# Design review: an antibody Fv against a DUF3892 domain

The binder covers the end of a helix, the loop that follows it and parts of the neighbouring strands on a DUF3892 domain-containing protein from Eubacteriales. All structures and binding outcomes here are computer predictions, and none has been measured.

Target sequence: MDIREVKVNAAGEVTDVMINGNTYSMEKAVQFAKSGIIEGAKISARENGEHYISHLGDMELTQLPKFV

Starting Fv: VH: EVQLVESGGGLVQPGGSLRLSCAASGFTISSYRIHWVRQAPGKGLEWVASINPSGSYTYYADSVKGRFTISADTSKNTAYLQMNSLRAEDTAVYYCARDEFDEEYYDAQIAYWGQGTLVTVSS VL: DIQMTQSPSSLSASVGDRVTITCRASQSDLGTFAWYQQKPGKAPKLLIYSTDNLQSGVPSRFSGSRSGTDFTLTISSLQPEDFATYYCQQRLQQTITFGQGTKVEIK

Modelled complex:
């Protein structure tokens, strides 16, 4: 599964991702990443302990094209 | 019927090479993640390698990195494990296995296994 | 580095006994967790995935649970066909690790 585009909030944090034309919340995307099906995905923790995908390999997720 | 059949095991000397095959039937190999998992005689399971559905990403256990290469040939519906610089500790039954993805729980799990092929590395 | 400690390494039990097998996983929040059964000369069989979800066709006497970093497989009433070796397995993104196994033998 490949993340192609992201949606960001006013703080610049990724809230949603697009995979194969479907939109998923960051929470669901993290579940996919835990199973290893999102290639290169790196899971990090926010200060409040919430997990999120920070990178695809060396690329920060925020560098991907944005959708509305 | 989903089926995985391993072949190519045998006796090989230390430092030698061997190529294992995993023939898939009942599914298209390029649609699923494939794994190799080995089990030394009387020992537990050890993950060896994985390849993603497109074949563009491969993953290896540290114990085999640089020596083993996983690959797939979609035209033959077959995955392979090329094993080079073999050592006595590589002696094991080698299983080919396929992931199943559960959309309800968003979890991938190894649900289909072959019957294994024995590799013996001995002088 | 992923470390899983499976215990016990073996146990003896009678038909009808409650059996409990435990794995400790050091990075349990970053991955997924499963249990496998293996009989001599056979390939492993998936029993439990996502910690506590029963694979299709697996009897309801098998259950999985988690407490912190400890994952438990329970067989509520051991049957003759349950004498086998059991493995826990963790998947941390692209890395897969198995426990060392627990052999369940007839007393």
């Amino acid at each position: 599964m490949d993340i192609r585009e992201v949606k960001v909030n006013a703080a610049g944090e990724v809230t949603d991702v697009m995979i194969n034309g479907n939109t998923y919340s960051m929470e669901k995307a993290v579940q996919f990443a835990k199973s290893g099906i999102i290639e290169g995905a790196k899971i990090s923790a926010r200060e409040n302990g919430e997990h999120y995908i920070s990178h695809l390999g060396d690329m920060e997720l925020t560098q991907l094209p944005k959708f509305v | 019927e989903v089926q995985l059949v391993e072949s190519g095991g045998g006796l090989v000397q230390p430092g030698g090479s061997l190529r294992l095959s995993c023939a898939a039937s009942g599914f298209t190999i390029s649609s699923y993640r494939i794994h190799w998992v080995r089990q030394a005689p009387g020992k537990g399971l050890e993950w060896v390698a994985s390849i993603n559905p497109s074949g563009s990403y491969t993953y290896y256990a540290d114990s085999v990195k640089g020596r083993f290469t996983i690959s797939a040939d979609t035209s033959k519906n077959t995955a392979y494990l090329q094993m080079n610089s073999l050592r006595a500790e590589d002696t094991a039954v080698y299983y080919c296995a396929r992931d199943e993805f559960d959309e309800e729980y968003y979890d991938a799990q190894i649900a289909y296994w072959g019957q294994g092929t024995l590799v013996t590395v001995s002088s | 580095d992923i470390q899983m400690t499976q215990s016990p390494s073996s146990l003896s039990a009678s038909v009808g006994d409650r059996v409990t097998i435990t794995c400790r996983a050091s990075q349990s929040d970053l991955g997924t967790f499963a249990w496998y059964q293996q009989k001599p000369g056979k390939a492993p069989k998936l029993l439990i995935y996502s910690t506590d979800n029963l694979q299709s066709g697996v009897p309801s006497r098998f259950s999985g649970s988690r407490s912190g970093t400890d994952f438990t497989l329970t067989i509520s009433s051991l049957q003759p066909e349950d004498f086998a070796t059991y493995y826990c397995q963790q998947r941390l993104q692209q890395t897969i690790t198995f426990g060392q196994g627990t052999k369940v033998e007839i007393k």

Numbering is sequential along each chain. Binder residues are labelled heavy or light, and unlabelled residues belong to the target.

At the start, heavy Y106 lies against K28 and F32 on the helix. Light R91, light Q93 and light Q94 hydrogen-bond to the backbone between K34 and I38. Heavy R33, heavy N52, heavy Y57 and heavy Y59 surround the loop residue E39, while light L30 rests on I43 and H51. A script chooses the substitutions, and each step builds on the current lead, the best design so far.

## The end of the helix

Step 1 is heavy D107S in CDR-H3: no predicted change in binding. Aspartate only grazes S35, as does serine, and light Q94 newly rests against G36. Removing the charge seems to achieve little by itself, and the starting design remains the lead.

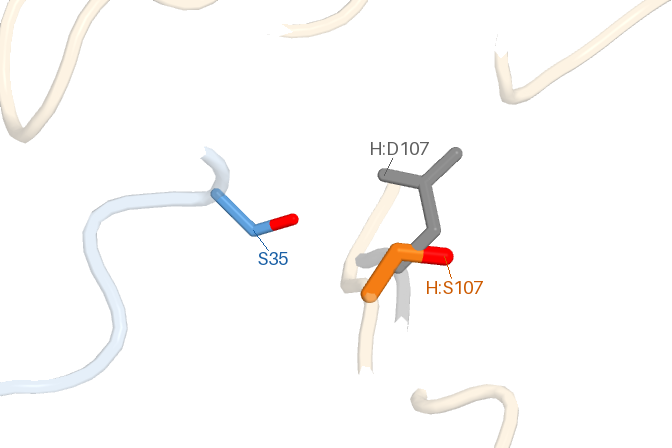
Heavy D107S beside S35, with the old side chain gray, the new one orange and target residues blue. Dashes in these pictures mark polar contacts in a single prediction; the discussion ignores those that don't recur across predictions.

In step 2, under light G31T in CDR-L1, predicted affinity moves upward. Glycine brushes K34, whereas threonine makes no lasting contact. The gains appear in CDR-L3, where light Q93 bonds to the A41 backbone and light Q94 to that of G36. Replacing a flexible glycine may steady the light-chain loops. The substitution is carried forward.

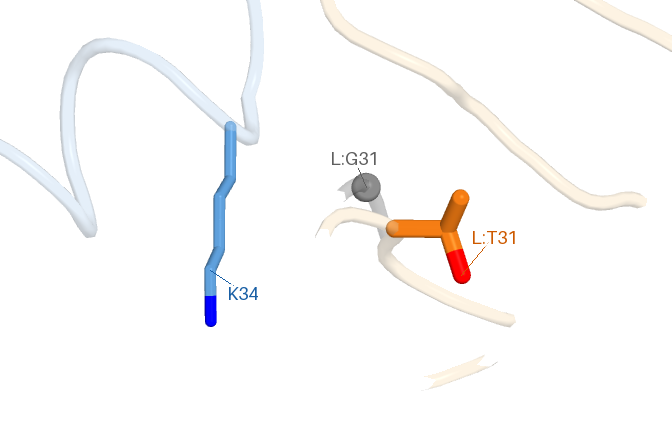
Light G31T near K34.

Step 3 combines heavy Y105L and heavy D107L in CDR-H3 with light D29E in CDR-L1, and the complex is predicted to bind more tightly than the current lead. Heavy L107 gives up the hydrogen bond that aspartate makes to S35 in the lead and settles against Q31. Heavy L105 brushes Q31, where tyrosine had no steady contact. Light E29 loses a backbone bond to K34 and just reaches H51.

Nearby, heavy Y106 gains hydrogen bonds to K28 and the F32 backbone, and the heavy A108 backbone bonds to S35. The leucines may seat CDR-H3 better along the helix, but no substitution can be credited alone. All three are kept.

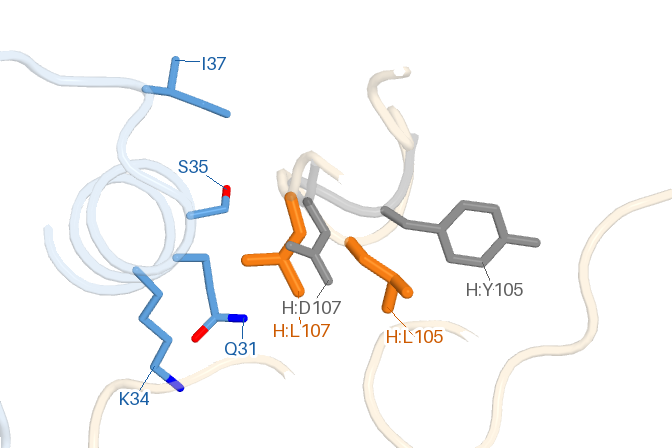
Heavy D107L and heavy Y105L with Q31, K34, S35 and I37.

## The loop and the helix beside it

Step 4, heavy Y59H in CDR-H2, leaves predicted binding about the same. Histidine retains tyrosine's hydrogen bond to E39 but not its packing, and heavy N52 also stops packing there. A smaller polar ring appears sufficient, though the lead keeps tyrosine.

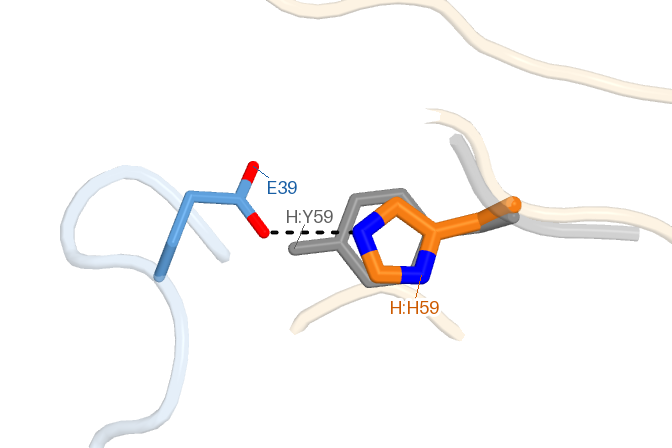
Heavy Y59H beside E39.

In step 5, under light T31N, expected affinity moves downward. Threonine grazes K34 in the current lead, and asparagine has no steady contact. Light E29 gains a backbone bond to K34, but light Q94 loses its bond to G36. Threonine, branched close to the backbone, may shape CDR-L1 better than either glycine or asparagine, and it stays.

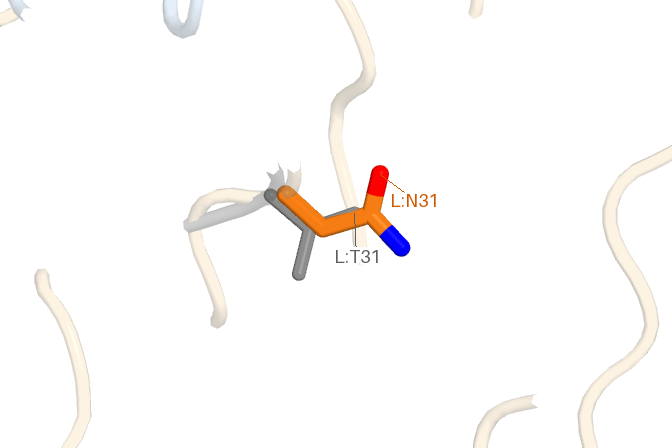
Light T31N, with no target residue close enough to be drawn.

Step 6 joins heavy Y59R, heavy A108T and light L30T, and the variant is predicted to bind far less tightly than the current lead. The model cannot place it reliably, so its new contacts are unknown. The substitutions disturb three areas at once: tyrosine on E39, alanine against S35 and I37, and leucine on I43 and H51. Any could be responsible, and none is kept.

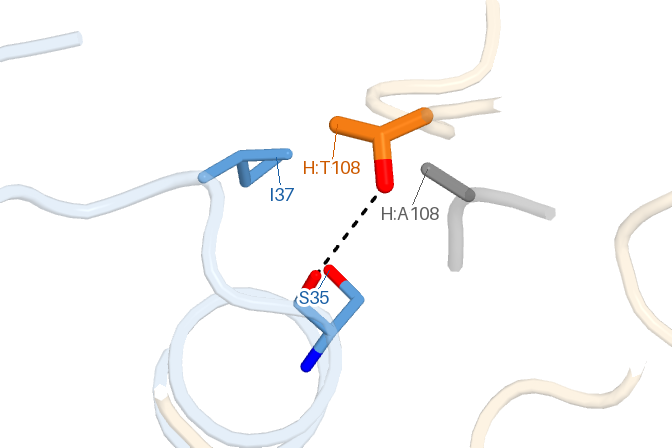
Heavy A108T with S35 and I37.

Step 7 is light T32V in CDR-L1: a better binder, by prediction. Threonine only skims K34 and S35, while valine fits against both. The two side chains are nearly the same shape, with a methyl replacing a hydroxyl, which suggests that this spot prefers a nonpolar surface. Valine joins the lead.

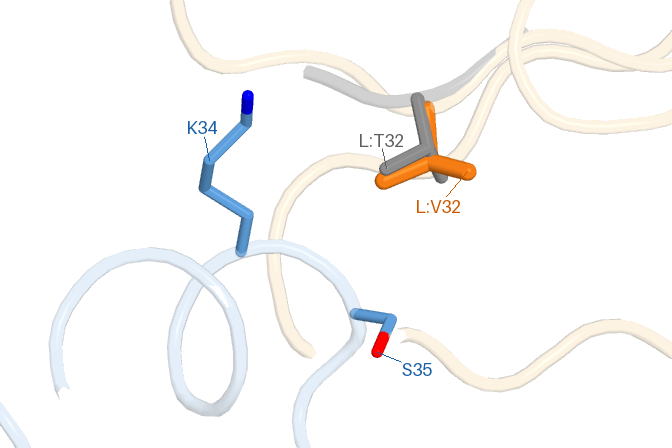
Light T32V against K34 and S35.

## CDR-H3 along the helix

In step 8, under heavy A108V, predicted affinity falls sharply. Alanine bonds to S35 through its backbone and lies against I37; valine only presses on S35. Heavy Y106 loses its backbone bond to F32 and heavy L107 leaves Q31, although light Q94 gains a bond to the I38 backbone. The extra bulk probably pushes CDR-H3 out of position, so alanine stays.

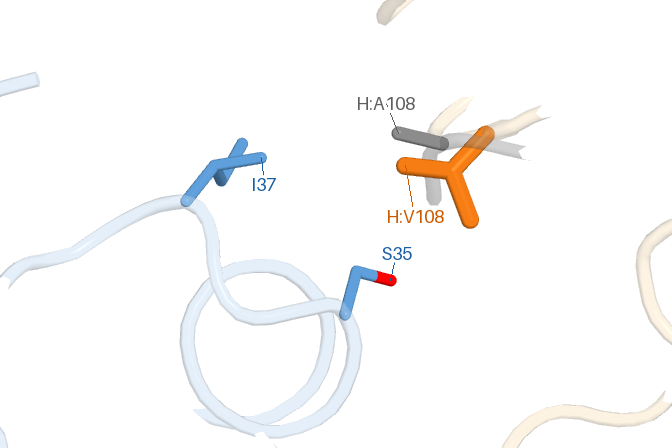
Heavy A108V with S35 and I37.

Step 9 brings heavy Y59R, heavy L105W and heavy Y106H, and the complex is expected to bind far less tightly than the current lead. No dependable binding arrangement emerges. In the lead, heavy Y59 holds E39, the heavy L105 backbone bonds to Q31, and heavy Y106 spans Y24, K28 and F32. Histidine may cover that patch poorly, but the cause cannot be isolated. The lead is unchanged.

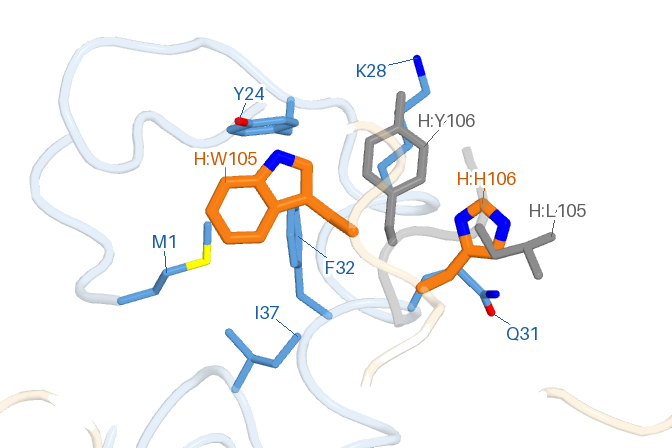
Heavy L105W and heavy Y106H, laid onto the earlier design's pose, with Y24, K28, Q31 and F32.

Step 10 is heavy Y59L and heavy A108Q with light L92A in CDR-L3: a much worse predicted binder. Again the model finds no trustworthy placement. Leucine cannot make tyrosine's hydrogen bond to E39, and glutamine adds bulk where valine already fared badly, while light L92 had only brushed K34. The first two are plausible causes, and all three are dropped.

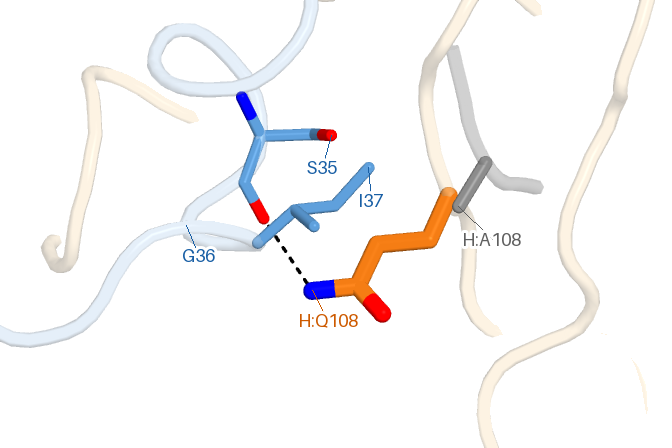
Heavy A108Q with S35, G36 and I37.

In step 11, under heavy Y106L, heavy L107E and light R91L, modelled affinity moves downward. Heavy L106 keeps only F32 from tyrosine's broad patch, and heavy E107 leaves Q31 to graze S35. Light L91 still touches S35 but cannot make arginine's bond to its backbone.

The loop contacts also shift. Heavy R33 loses its salt bridge to E39 and engages S35 and G36, while heavy Y59 releases E39 and heavy S54 bonds to it. These exchanges apparently do not compensate, and the lead stands.

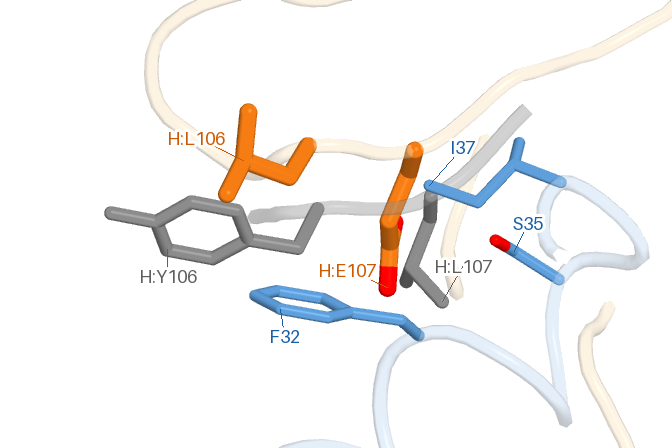
Heavy Y106L and heavy L107E with F32, S35 and I37, the old binder laid onto the new pose.

## The light chain around K34 and I43

In step 12, the light L92E variant is predicted to bind about as tightly as the current lead. Leucine and glutamate both just reach K34, and no salt bridge forms despite the opposite charges. Glutamate is not adopted at this step.

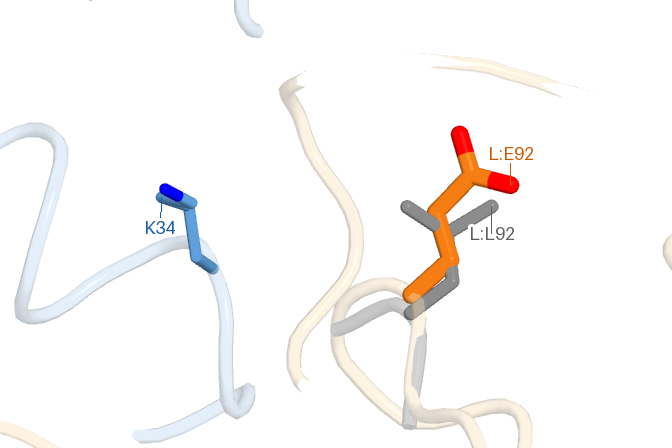
Light L92E near K34.

Step 13 is light L30W: a far worse binder, as modelled. Leucine fits against the strand residues I43 and H51, whereas the tryptophan variant cannot be positioned with confidence. The large, rigid ring is probably too much for that space, so leucine stays.

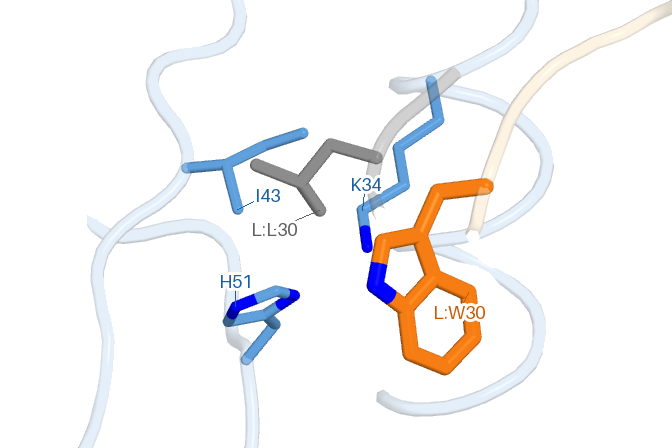
Light L30W with K34, I43 and H51.

In step 14, under heavy Q109H in CDR-H3 with light L92E and light T95Y in CDR-L3, predicted affinity rises. Heavy position 109 and light position 95 have no steady target contact before or after, and light E92 still only brushes K34. Elsewhere, light L30 gains contact with K34 and light Q94 bonds to the I38 backbone.

Light L92E was neutral alone, so the other substitutions or the combination may act through loop shape; direct contacts do not explain the gain. All three are carried forward.

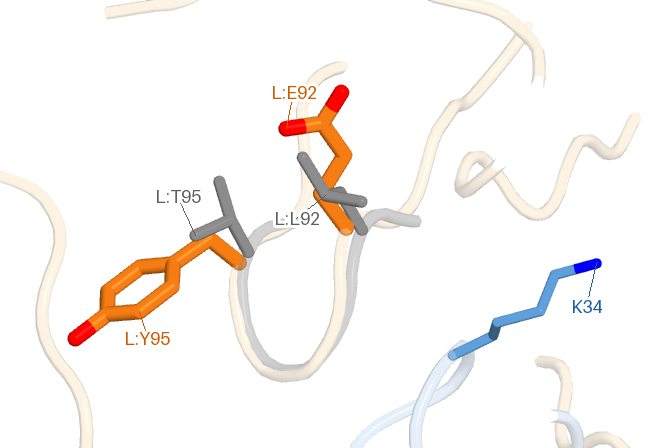
Light L92E and light T95Y, shown with K34.

In step 15, the light Q93D variant is predicted to bind far less tightly than the current lead. Aspartate keeps the backbone-to-backbone bonds with K34 and G36, but loses glutamine's bond to the A41 backbone and its contact with I43. Heavy Y59, heavy Y106 and light V32 lose contacts too. Shorter, charged and lacking an amide donor, aspartate seems ill suited to this site, and glutamine is retained.

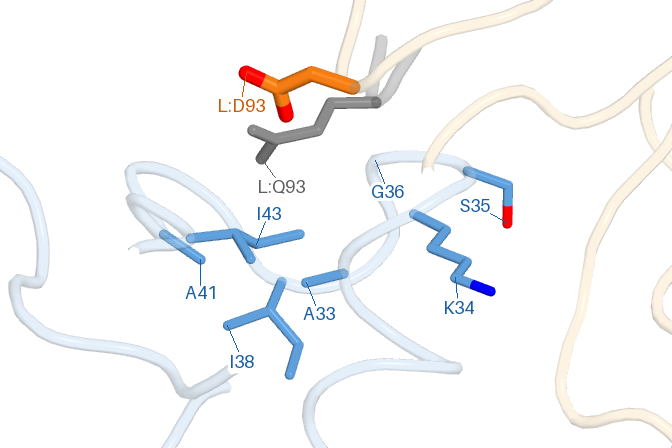
Light Q93D with K34, G36, A41, I43 and neighbouring residues.

## The helix face from K28 to S35

Step 16 is heavy Y106R: a much worse binder, by prediction. Arginine still lies against Y24 and F32, but loses tyrosine's packing with K28 and its backbone bond to F32. It also brings a positive charge close to K28, which probably causes repulsion. Heavy Y59, heavy A108 and light L30 shed packing contacts as well. Tyrosine stays.

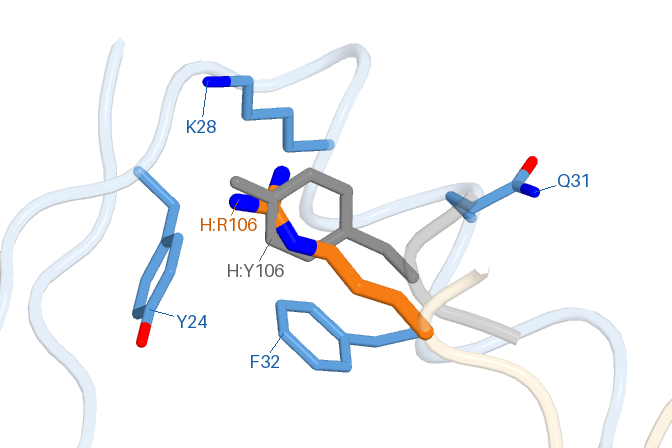
Heavy Y106R with Y24, K28, Q31 and F32.

In step 17, under heavy D99E and heavy L107T in CDR-H3 with light V32T, expected affinity drops steeply. Heavy E99 grazes I37, where aspartate had no steady contact. The threonines replace firm packing, on Q31 for heavy L107 and on K34 and S35 for light V32, with glancing contacts. Heavy Y106 gains a bond to K28, but backbone bonds to Q31 and G36 are lost. Undoing step 7 probably contributes, though the effects cannot be separated. None is kept.

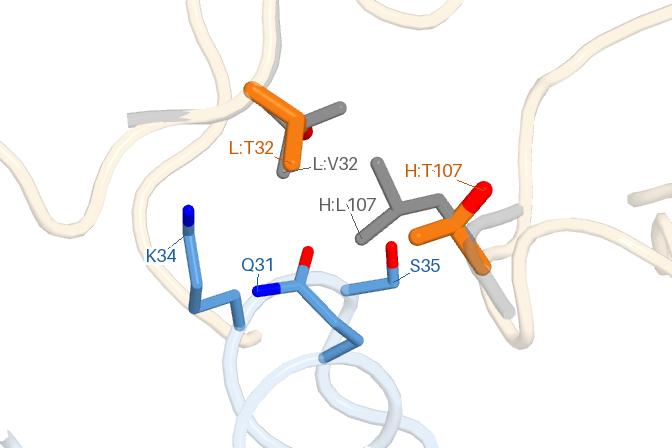
Heavy L107T and light V32T with Q31, K34 and S35.

## What the target asks of a binder

The best design overall comes from step 14. It carries heavy Y105L, D107L and Q109H, and light D29E, G31T, T32V, L92E and T95Y. It is predicted to bind far better than the start, with a confidently modelled interface.

Final Fv: VH: EVQLVESGGGLVQPGGSLRLSCAASGFTISSYRIHWVRQAPGKGLEWVASINPSGSYTYYADSVKGRFTISADTSKNTAYLQMNSLRAEDTAVYYCARDEFDEELYLAHIAYWGQGTLVTVSS VL: DIQMTQSPSSLSASVGDRVTITCRASQSELTVFAWYQQKPGKAPKLLIYSTDNLQSGVPSRFSGSRSGTDFTLTISSLQPEDFATYYCQQREQQYITFGQGTKVEIK

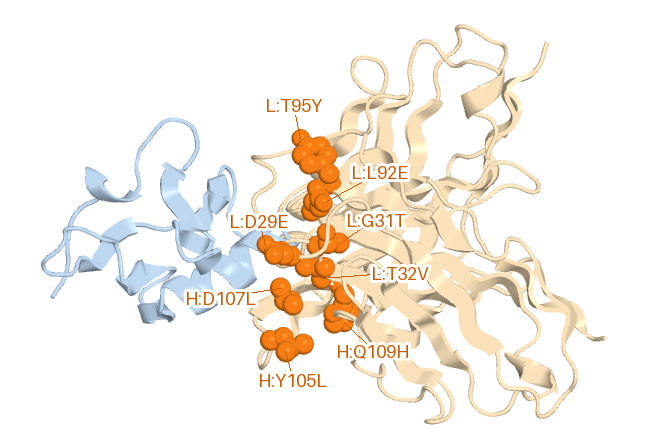
The whole final complex, with the target pale blue, the binder pale orange and side chains that differ from the start as orange spheres.

Along the helix, the predictions favor tyrosine at heavy 106 across Y24, K28 and F32, a small alanine at heavy 108, and valine at light 32 against K34 and S35. Leucines at heavy 105 and 107 suit the area around Q31, although their support comes from a combined step.

On the loop and strands, they favor glutamine at light 93 reaching A41, and leucine at light 30 on I43 and H51. The best design also keeps backbone bonds from light R91 and light Q94, and holds E39 with heavy R33 and a hydrogen-bonding ring at heavy 59. Threonine at light 31 appears to help indirectly.

The predictions argue against positive charge beside K28, extra bulk at heavy 108 or light 30, and a short acidic side chain at light 93.